Target, small nuclear ribonucleoprotein Sm D2 from leotiomyceta (possibly a single domain): MVDAKIQELMSKPRSELTEYEVAQVEEHELTTGPLSILQTAVRSRTQVLISCRNNRKILARVKAFDRHCNMVLENAKEMWTETPRLSNGSMGRKVNKDRFISKLFLRGDSVILVLLS

Starting antibody Fv, heavy and light variable domains: VH: DVQLQESGPSLVKPSQTLSLTCSVTGDTRNLVLWSWIRKFPGNRLEYMGYVTYKGDTLYNPSLKSRISITRDTSKNQYYLDLNSVTTEDTATYYCANNGPEYWGQGTLVTVSA VL: DIVLTQSPATLSVTPGNSVSLSCRASQSVFRLLHWYQQKSHESPRLLIKAASTRLSGIPSRFSGSGSGTDFTLSINSVETEDFGMYFCQQLFSDPWTFGGGTKLEIK

Predicted starting complex, target first:
Amino acid sequence: MVDAKIQELMSKPRSELTEYEVAQVEEHELTTGPLSILQTAVRSRTQVLISCRNNRKILARVKAFDRHCNMVLENAKEMWTETPRLSNGSMGRKVNKDRFISKLFLRGDSVILVLLS
Amino acid sequence: DVQLQESGPSLVKPSQTLSLTCSVTGDTRNLVLWSWIRKFPGNRLEYMGYVTYKGDTLYNPSLKSRISITRDTSKNQYYLDLNSVTTEDTATYYCANNGPEYWGQGTLVTVSA
Amino acid sequence: DIVLTQSPATLSVTPGNSVSLSCRASQSVFRLLHWYQQKSHESPRLLIKAASTRLSGIPSRFSGSGSGTDFTLSINSVETEDFGMYFCQQLFSDPWTFGGGTKLEIK
Repeated sequence: MVDAKIQELMSKPRSELTEYEVAQVEEHELTTGPLSILQTAVRSRTQVLISCRNNRKILARVKAFDRHCNMVLENAKEMWTETPRLSNGSMGRKVNKDRFISKLFLRGDSVILVLLS
Repeated sequence: DVQLQESGPSLVKPSQTLSLTCSVTGDTRNLVLWSWIRKFPGNRLEYMGYVTYKGDTLYNPSLKSRISITRDTSKNQYYLDLNSVTTEDTATYYCANNGPEYWGQGTLVTVSA
Repeated sequence: DIVLTQSPATLSVTPGNSVSLSCRASQSVFRLLHWYQQKSHESPRLLIKAASTRLSGIPSRFSGSGSGTDFTLSINSVETEDFGMYFCQQLFSDPWTFGGGTKLEIK
């Protein structure tokens, strides 16, 4: 639930906001939606589950993030499914794949959802 | 603390559209996923689908052409529309958030002539 | 769709004894498996996330283990309040699916 005052402030260019109003908007951004989950994960060192638009799931610890949900992830396990094409052109059975990535930068625009795990 | 409450009809005739509303109250700041789940007679659970904070939807393929999940963020509500129902859609419908960590009380919807 | 097979379907136990509930997936779901409890006339309650992470407020007698295709929910020293249905759910492959449930009942 978003306070009507905060919605009004967020509709304005930041240059039109007082220092106090900027602080209010920044606090709101850190306490709502996916940024709230990421902040909790950083503070508690809890892993997150991330669904990405390329059908990848990532289970990782969040080292850092920004207001666009760009993230630096550590000890990431990337998981996905492939359906190989057989030599006759038909589809084979699904194969689950994973890989470990010790440090990963993830663009926020590729993120569908973030959940604490 | 988050509270979810389903509302809508308890009886729907075959071929009609089942429309339910979920009202979400409390501390909603960390909600990112709004979903509908149903429980059939005999204790079988089905994840029907979800809508995300960005507005992305995912629907169970068994329901894809019949289901729509939408949100009204100004009212803290989200909705299930299930078209062309049959008696096999009789179930208890739950709204749920995130993992889901938060569940509504559930509402029994009976589909019969 | 990934099928989750829970066994046994019904488990009768005397309070104070320990039990294990099985969830087997038709293909690997890695650790992306949740456990839920549903008592009569209540909504499901999330107990365990990601195979082994117990939610805040869930008694320590509940624990989860496993990865890949085989998962276990263990309840040490079952209490009378623990009787009810238990469901597993995978979050790896769309659509997300639930197991058929295990009914835990008093012996």

The site spanned a helical stretch of the target around P34 and strands bearing L49, K57, M79, N96 and L113. The heavy chain initially met the helix and target L113, while the light chain covered target L49, M79, N96 and the C-terminus. Residues are numbered sequentially along each chain, not by an antibody convention. All structures were predicted, and every binding outcome was computed from them rather than measured. Each round mutated the baseline, the best design up to that point.

Round 1 combined light S52D and L55A, at CDR-L2 positions with no persistent target contact. Incorporating them left predicted affinity about the same, and the baseline was kept. Neither new residue engaged the target, which probably explained the tolerance, although light K49 lost its hydrogen bond to the target L116 backbone.

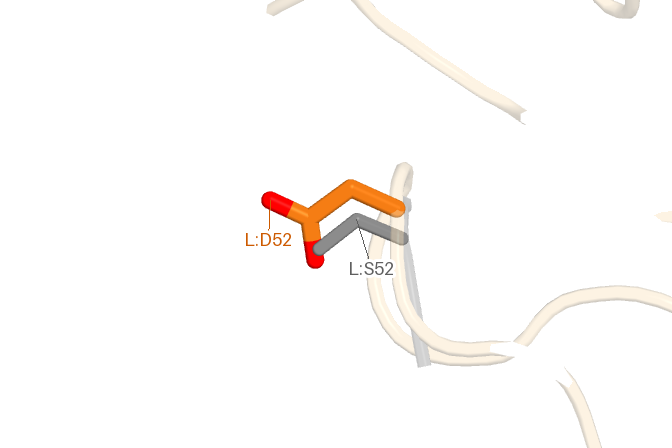
Light S52D, with no target residue near enough to draw; close-ups show old side chains in gray, new ones in orange and target residues in blue. Dashes in these pictures mark polar contacts in a single prediction; a bond that most other predictions lack is treated as absent in the text.

Round 2 tested light S28Y in CDR-L1, where serine hydrogen-bonded through its backbone to target N96. For this variant, binding was expected to be weaker than the baseline's. Tyrosine kept the bond and lay against N96, but light F30 lost that residue and heavy L33 lost target L113. The ring may have displaced more useful packing than it supplied.

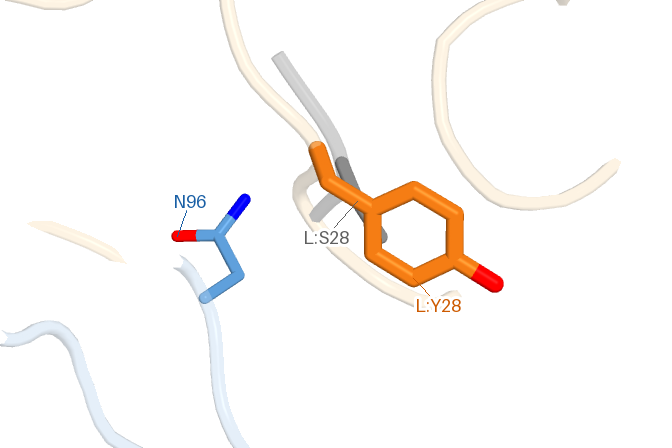
Light S28Y beside target N96.

Round 3 paired heavy Y53R in CDR-H2 with light L32Y in CDR-L1. The original residues rested on target P34 and on target L49 and M79, respectively. With these mutations, the modelled interaction was severely undermined, and no reliable pose emerged. Either a charge beside proline or a bulkier ring in a hydrophobic contact could have been responsible.

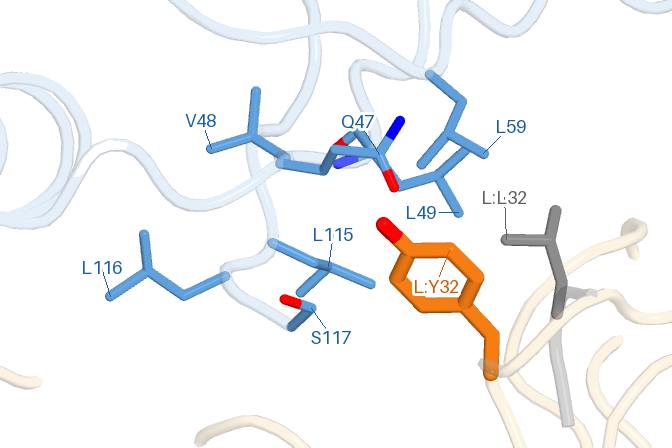
Light L32Y with target Q47, L49, L59 and L115 to S117.

Round 4 introduced heavy K54H in CDR-H2 and light K49N in the framework. Heavy K54 hydrogen-bonded to the backbone of target G108 and V111 but lay near the positively charged target R53; light K49 bonded to the target L116 backbone and touched S117. Predicted binding improved, and both mutations entered the baseline. Heavy H54 only grazed target P34, light N49 still touched S117, and heavy Y53 gained target G33, while heavy N98 drew back from target L115. Relief of charge repulsion may have outweighed the lost hydrogen bonds, but neither mutation was tested alone.

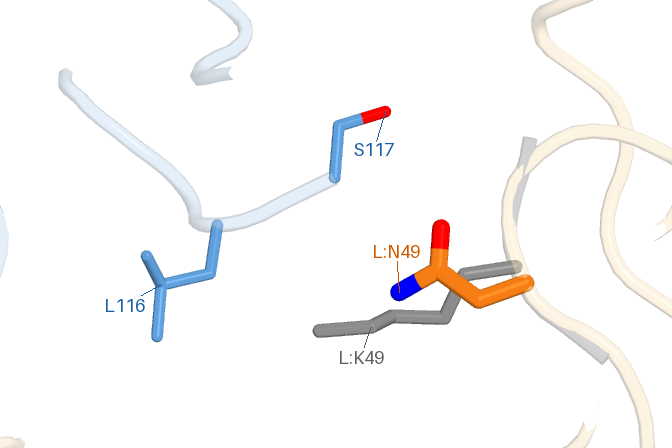
Light K49N beside target L116 and S117.

Round 5 examined light F92Y in CDR-L3. Phenylalanine nestled against target M79, W80 and N96, and its backbone bonded to target K57. The variant showed a large loss of predicted affinity and was discarded. It could not be placed with confidence, suggesting that this niche lacked room or a polar partner for the added hydroxyl.

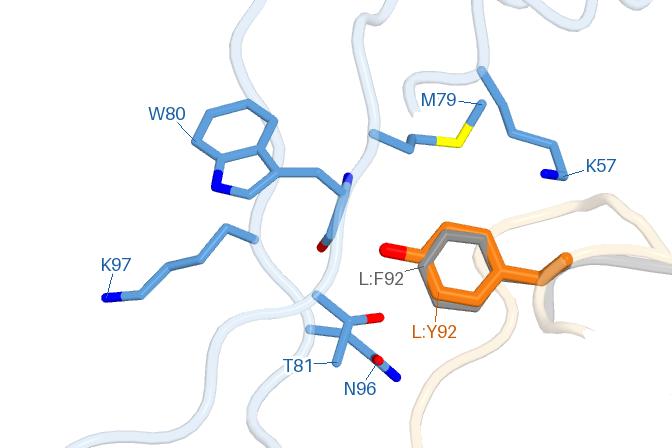
Light F92Y among target K57, M79, W80, T81, N96 and K97.

Round 6 combined heavy T52I in CDR-H2 with light L91W in CDR-L3. Heavy T52 had brushed target I112, and light L91 had brushed target L49 and K57. Incorporating the pair sharply reduced predicted affinity, and it was dropped. No dependable complex was obtained. Slight contact evidently need not mean spare room, though the individual effects were unresolved.

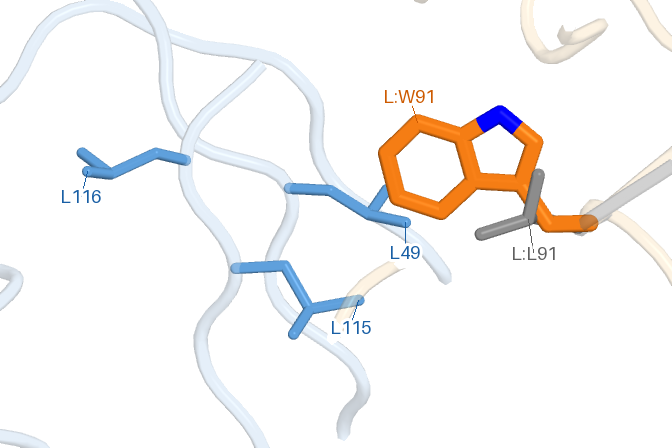
Light L91W near target L49, L115 and L116.

Round 7 made heavy V32N in CDR-H1 and the reversion light N49K. Valine sat against target G33, P34 and L113, and asparagine against target S117. Binding was expected to be much weaker than the baseline's. Heavy N32 touched target P34 and I37 and bonded to the V114 backbone, but gave up G33 and L113; light K49 stayed on S117, and heavy Y50 picked up L113. Burying a polar amide in a hydrophobic patch was a plausible cost, although it was not isolated.

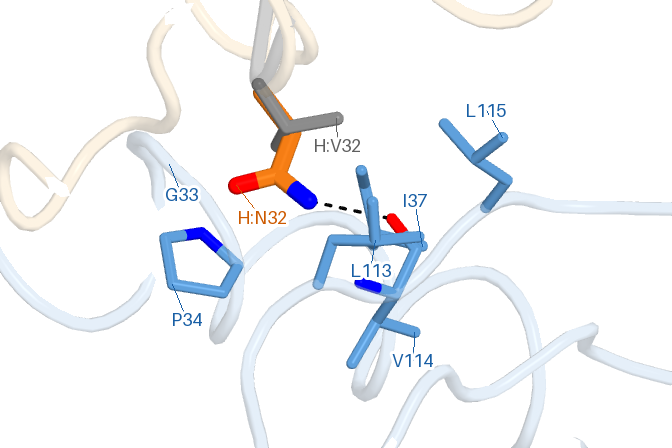
Heavy V32N among target G33, P34, I37 and L113 to L115.

Round 8 tested heavy L33F, at a CDR-H1 leucine resting on target L113. This mutation strongly undermined the modelled interaction and left the pose uncertain. Since both side chains are hydrophobic, the rigid, larger ring was probably a poor steric fit.

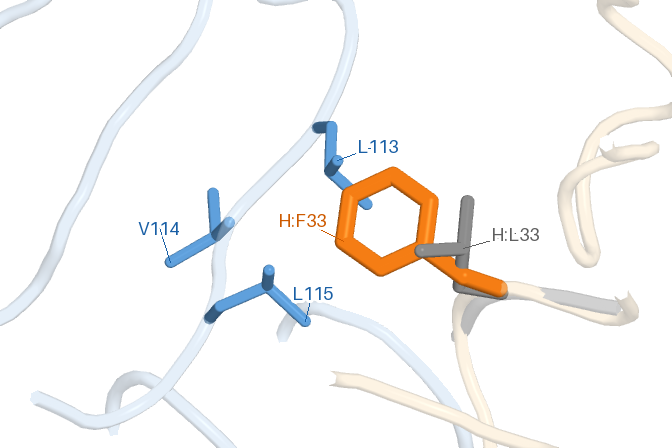
Heavy L33F, overlaid on the baseline pose, with target L113, V114 and L115.

Round 9 tested heavy L31N in CDR-H1, where leucine made only glancing contact with target G33. Predicted binding was greatly impaired, with no credible pose. So slight a contact did not explain the result; leucine may instead have supported the loop's shape.

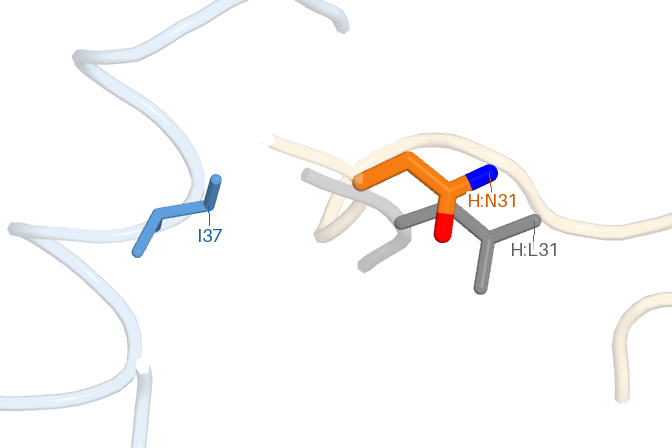
Heavy L31N near target I37.

Round 10 introduced heavy Y53S, replacing a ring that lay across target T32, G33 and P34. The variant suffered a large loss of predicted affinity and could not be docked reliably. Serine presumably could not replace the broad aromatic face that covered the proline and adjacent backbone.

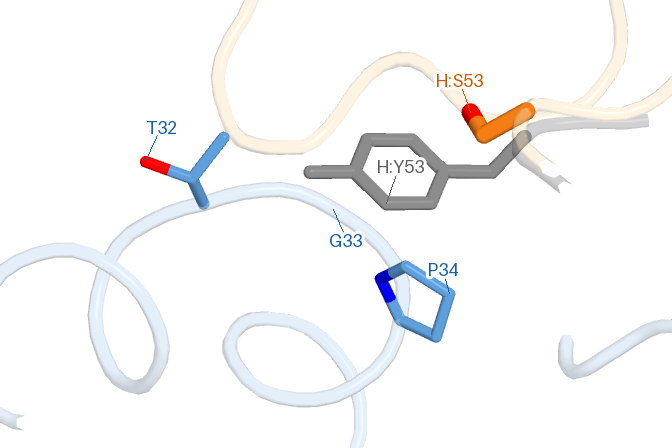
Heavy Y53S, overlaid on the baseline pose, with target T32, G33 and P34.

Round 11 paired heavy R29Q in CDR-H1 with heavy Y53F. Arginine formed a main-chain hydrogen bond with target G33, and tyrosine covered target T32 to P34. Incorporating both lowered predicted affinity, so the baseline stood. Q29 kept the bond and touched T32, whereas F53 retained only G33 and P34. Target L113 lost heavy V32 and L33 and gained heavy Y50, a rearrangement that may have been costly but could not be assigned to either mutation.

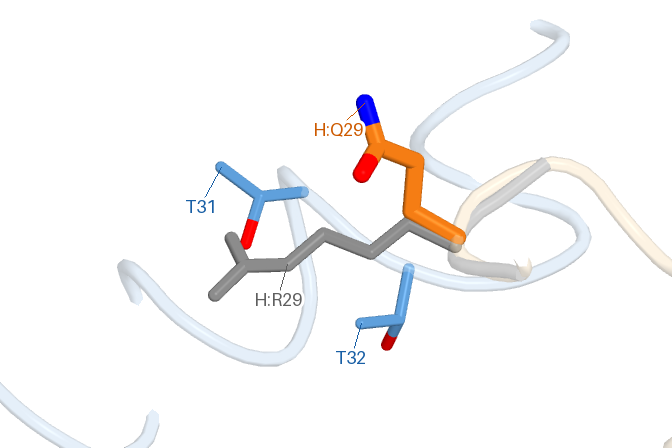
Heavy R29Q beside target T31 and T32.

Round 12 combined heavy N98S in CDR-H3 with light F30V in CDR-L1. Asparagine skimmed target L115, while phenylalanine spread over target K77, M79 and N96 to D98. Binding was expected to be far weaker than the baseline's, and no trustworthy pose was found. Loss of the ring's extensive packing seemed the likelier cause, though the pairing left this open.

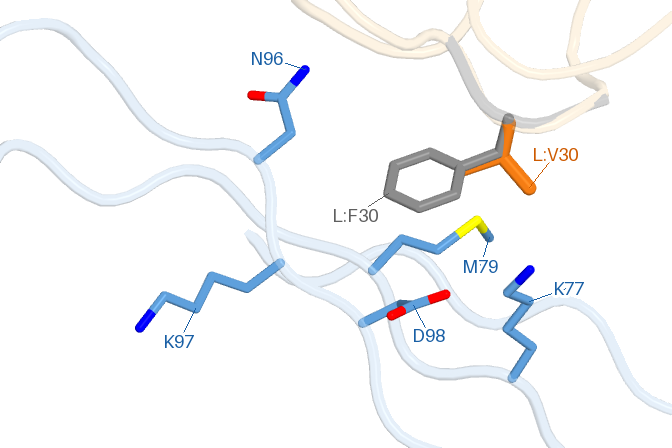
Light F30V, overlaid on the baseline pose, with target K77, M79 and N96 to D98.

Round 13 tested light L32Y alone, at the leucine contacting target L49 and M79. The modelled interaction was severely undermined, again without a reliable pose. Tyrosine was probably too large or too polar for this hydrophobic spot. It could thus have accounted for round 3, leaving the effect of heavy Y53R unknown.

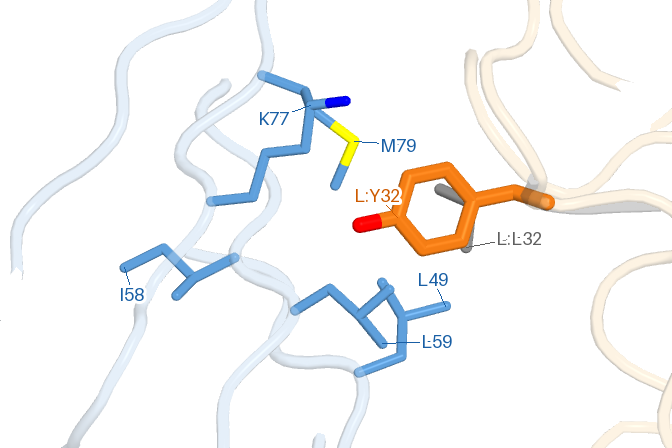
Light L32Y, overlaid on the baseline pose, with target L49, I58, L59, K77 and M79.

Round 14 combined light N49K with light A50Y in CDR-L2. Asparagine rested against target S117, which alanine scarcely reached. Predicted binding improved, and this variant became the baseline. Light K49 now also bonded to the S117 backbone, while light Y50 packed against target L49 and S117 and bonded to the L116 backbone. The ring appeared to fill unused space beside the C-terminus, although both residues added interactions and neither could take sole credit.

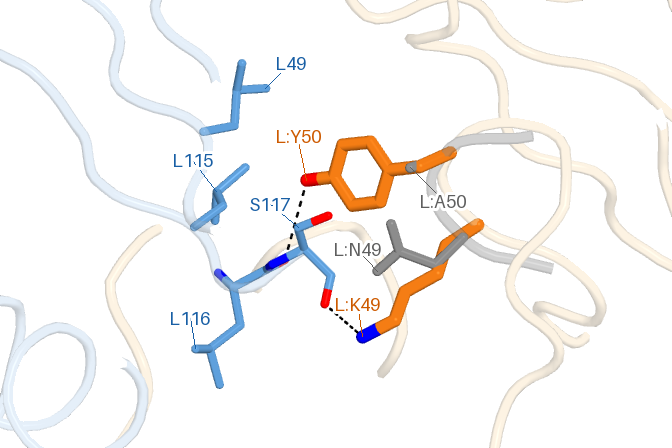
Light A50Y and N49K with target L49 and L115 to S117.

Round 15 tested light Q27N in CDR-L1, where glutamine lightly touched target N96. The variant gained predicted affinity and was carried forward. Light N27 hydrogen-bonded to the target K94 backbone, and light D94 formed a salt bridge with target K57. The shorter amide may have been better placed to bond, allowing the light chain to settle slightly.

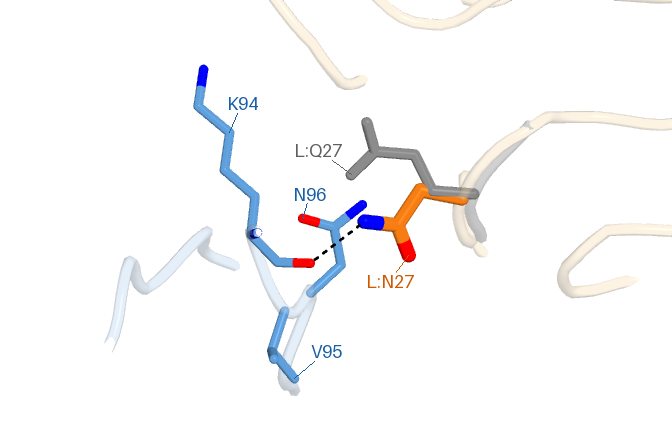
Light Q27N beside target K94, V95 and N96.

Round 16 paired heavy V32Y with light Y50W. Valine contacted target G33, P34 and L113; tyrosine contacted target L49, L116 and S117. Incorporating the larger rings reduced predicted affinity, and neither was kept. Heavy Y32 traded G33 and L113 for I37 and V114, while light W50 traded packing on L116 for L115 but preserved the backbone bond. Heavy L33, heavy Y50 and light W96 gained hydrophobic contacts, and heavy D56 lost target I112. The added bulk may have shifted the interface without improving its fit.

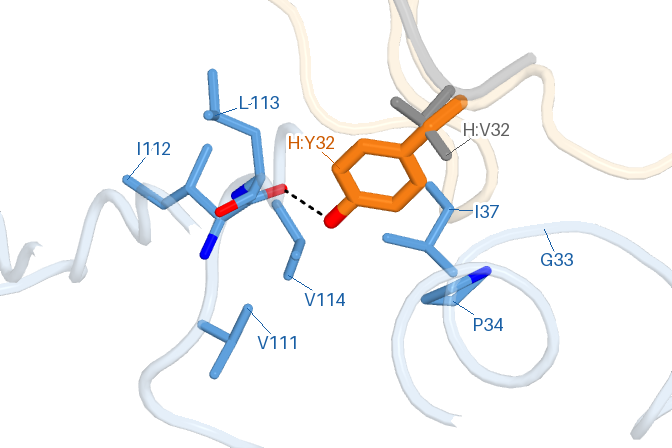
Heavy V32Y among target G33, P34, I37 and V111 to V114.

Round 17 combined heavy N98L with light S28G. Asparagine marginally contacted target L115, and the serine backbone bonded to target N96. Binding was expected to be weaker than the baseline's. Heavy L98 made no lasting contact, and heavy D56 lost target I112. Light G28 kept its bond, but light N27 switched from target K94 to N96, and light F30 from target K97 to K77. Glycine may have loosened CDR-L1, though its effect was not separated from the leucine's.

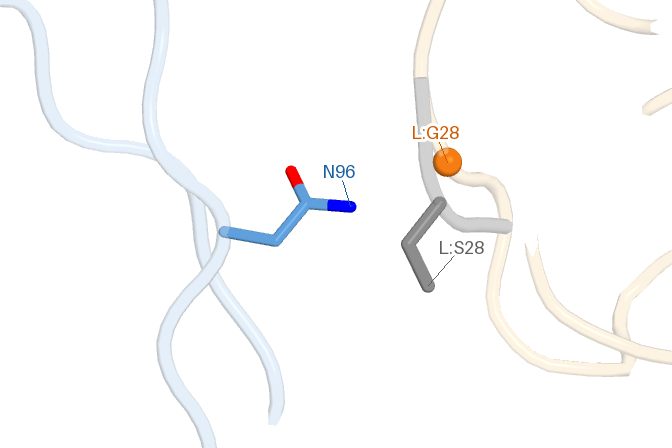
Light S28G beside target N96.

Round 18 made heavy R29L and, in CDR-L3, light D94G. Arginine touched target T32 and bonded through its backbone to target G33 and S36; aspartate formed the salt bridge with target K57. Together, the mutations greatly undermined the modelled interaction. Heavy L29 kept T32 and G33 but lost S36, and light G94 no longer engaged the target. The hydrogen bond from light K49 to target S117 disappeared, while light R31 formed one to that residue. Losing the salt bridge probably contributed, but was not tested alone.

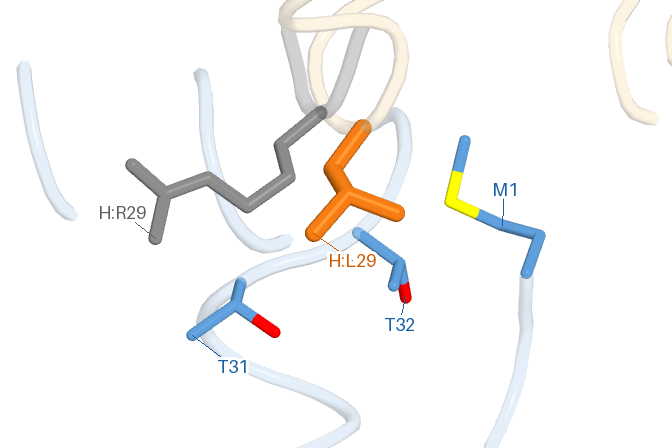
Heavy R29L near target M1, T31 and T32.

The best design came from round 15 and differed from the start by heavy K54H, light Q27N and light A50Y, with light K49 restored. Its interface was modelled confidently, and it was predicted to bind far better than the starting Fv.

Final sequence: VH: DVQLQESGPSLVKPSQTLSLTCSVTGDTRNLVLWSWIRKFPGNRLEYMGYVTYHGDTLYNPSLKSRISITRDTSKNQYYLDLNSVTTEDTATYYCANNGPEYWGQGTLVTVSA VL: DIVLTQSPATLSVTPGNSVSLSCRASNSVFRLLHWYQQKSHESPRLLIKYASTRLSGIPSRFSGSGSGTDFTLSINSVETEDFGMYFCQQLFSDPWTFGGGTKLEIK

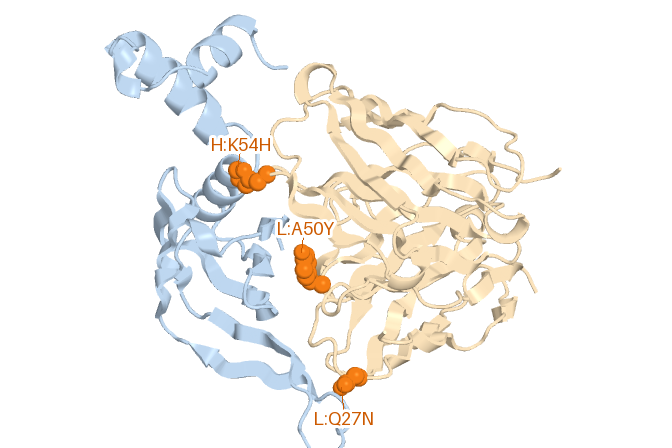
The final complex, with the target in pale blue, the binder in pale orange and side chains differing from the start as orange spheres.

Overall, the predictions favored closely fitted hydrophobic contacts bordered by polar ones. On the heavy chain, this meant aliphatic V32 and L33 against target P34 and L113, aromatic Y53 over target G33 and P34, and leucine at position 31. On the light chain, it meant F30 across target M79 and N96 to D98, L32 on target L49 and M79, F92 against target M79 and W80, and Y50 beside K49 at the C-terminus. At the rim, the preferred design bonded light N27 and S28 to target K94 and N96, and heavy R29 and N30 to target S36. It also set acidic heavy D56 and light D94 against target R53 and K57, with no lysine at heavy 54.

The predictions disfavored larger rings at heavy 33 and light 28 and 32, a hydroxyl on light 92, asparagine at heavy 31 and serine at heavy 53. On the less certain evidence of paired mutations, they also argued against polar or bulky residues at heavy 32, shrinking light F30 and removing the charge of light D94.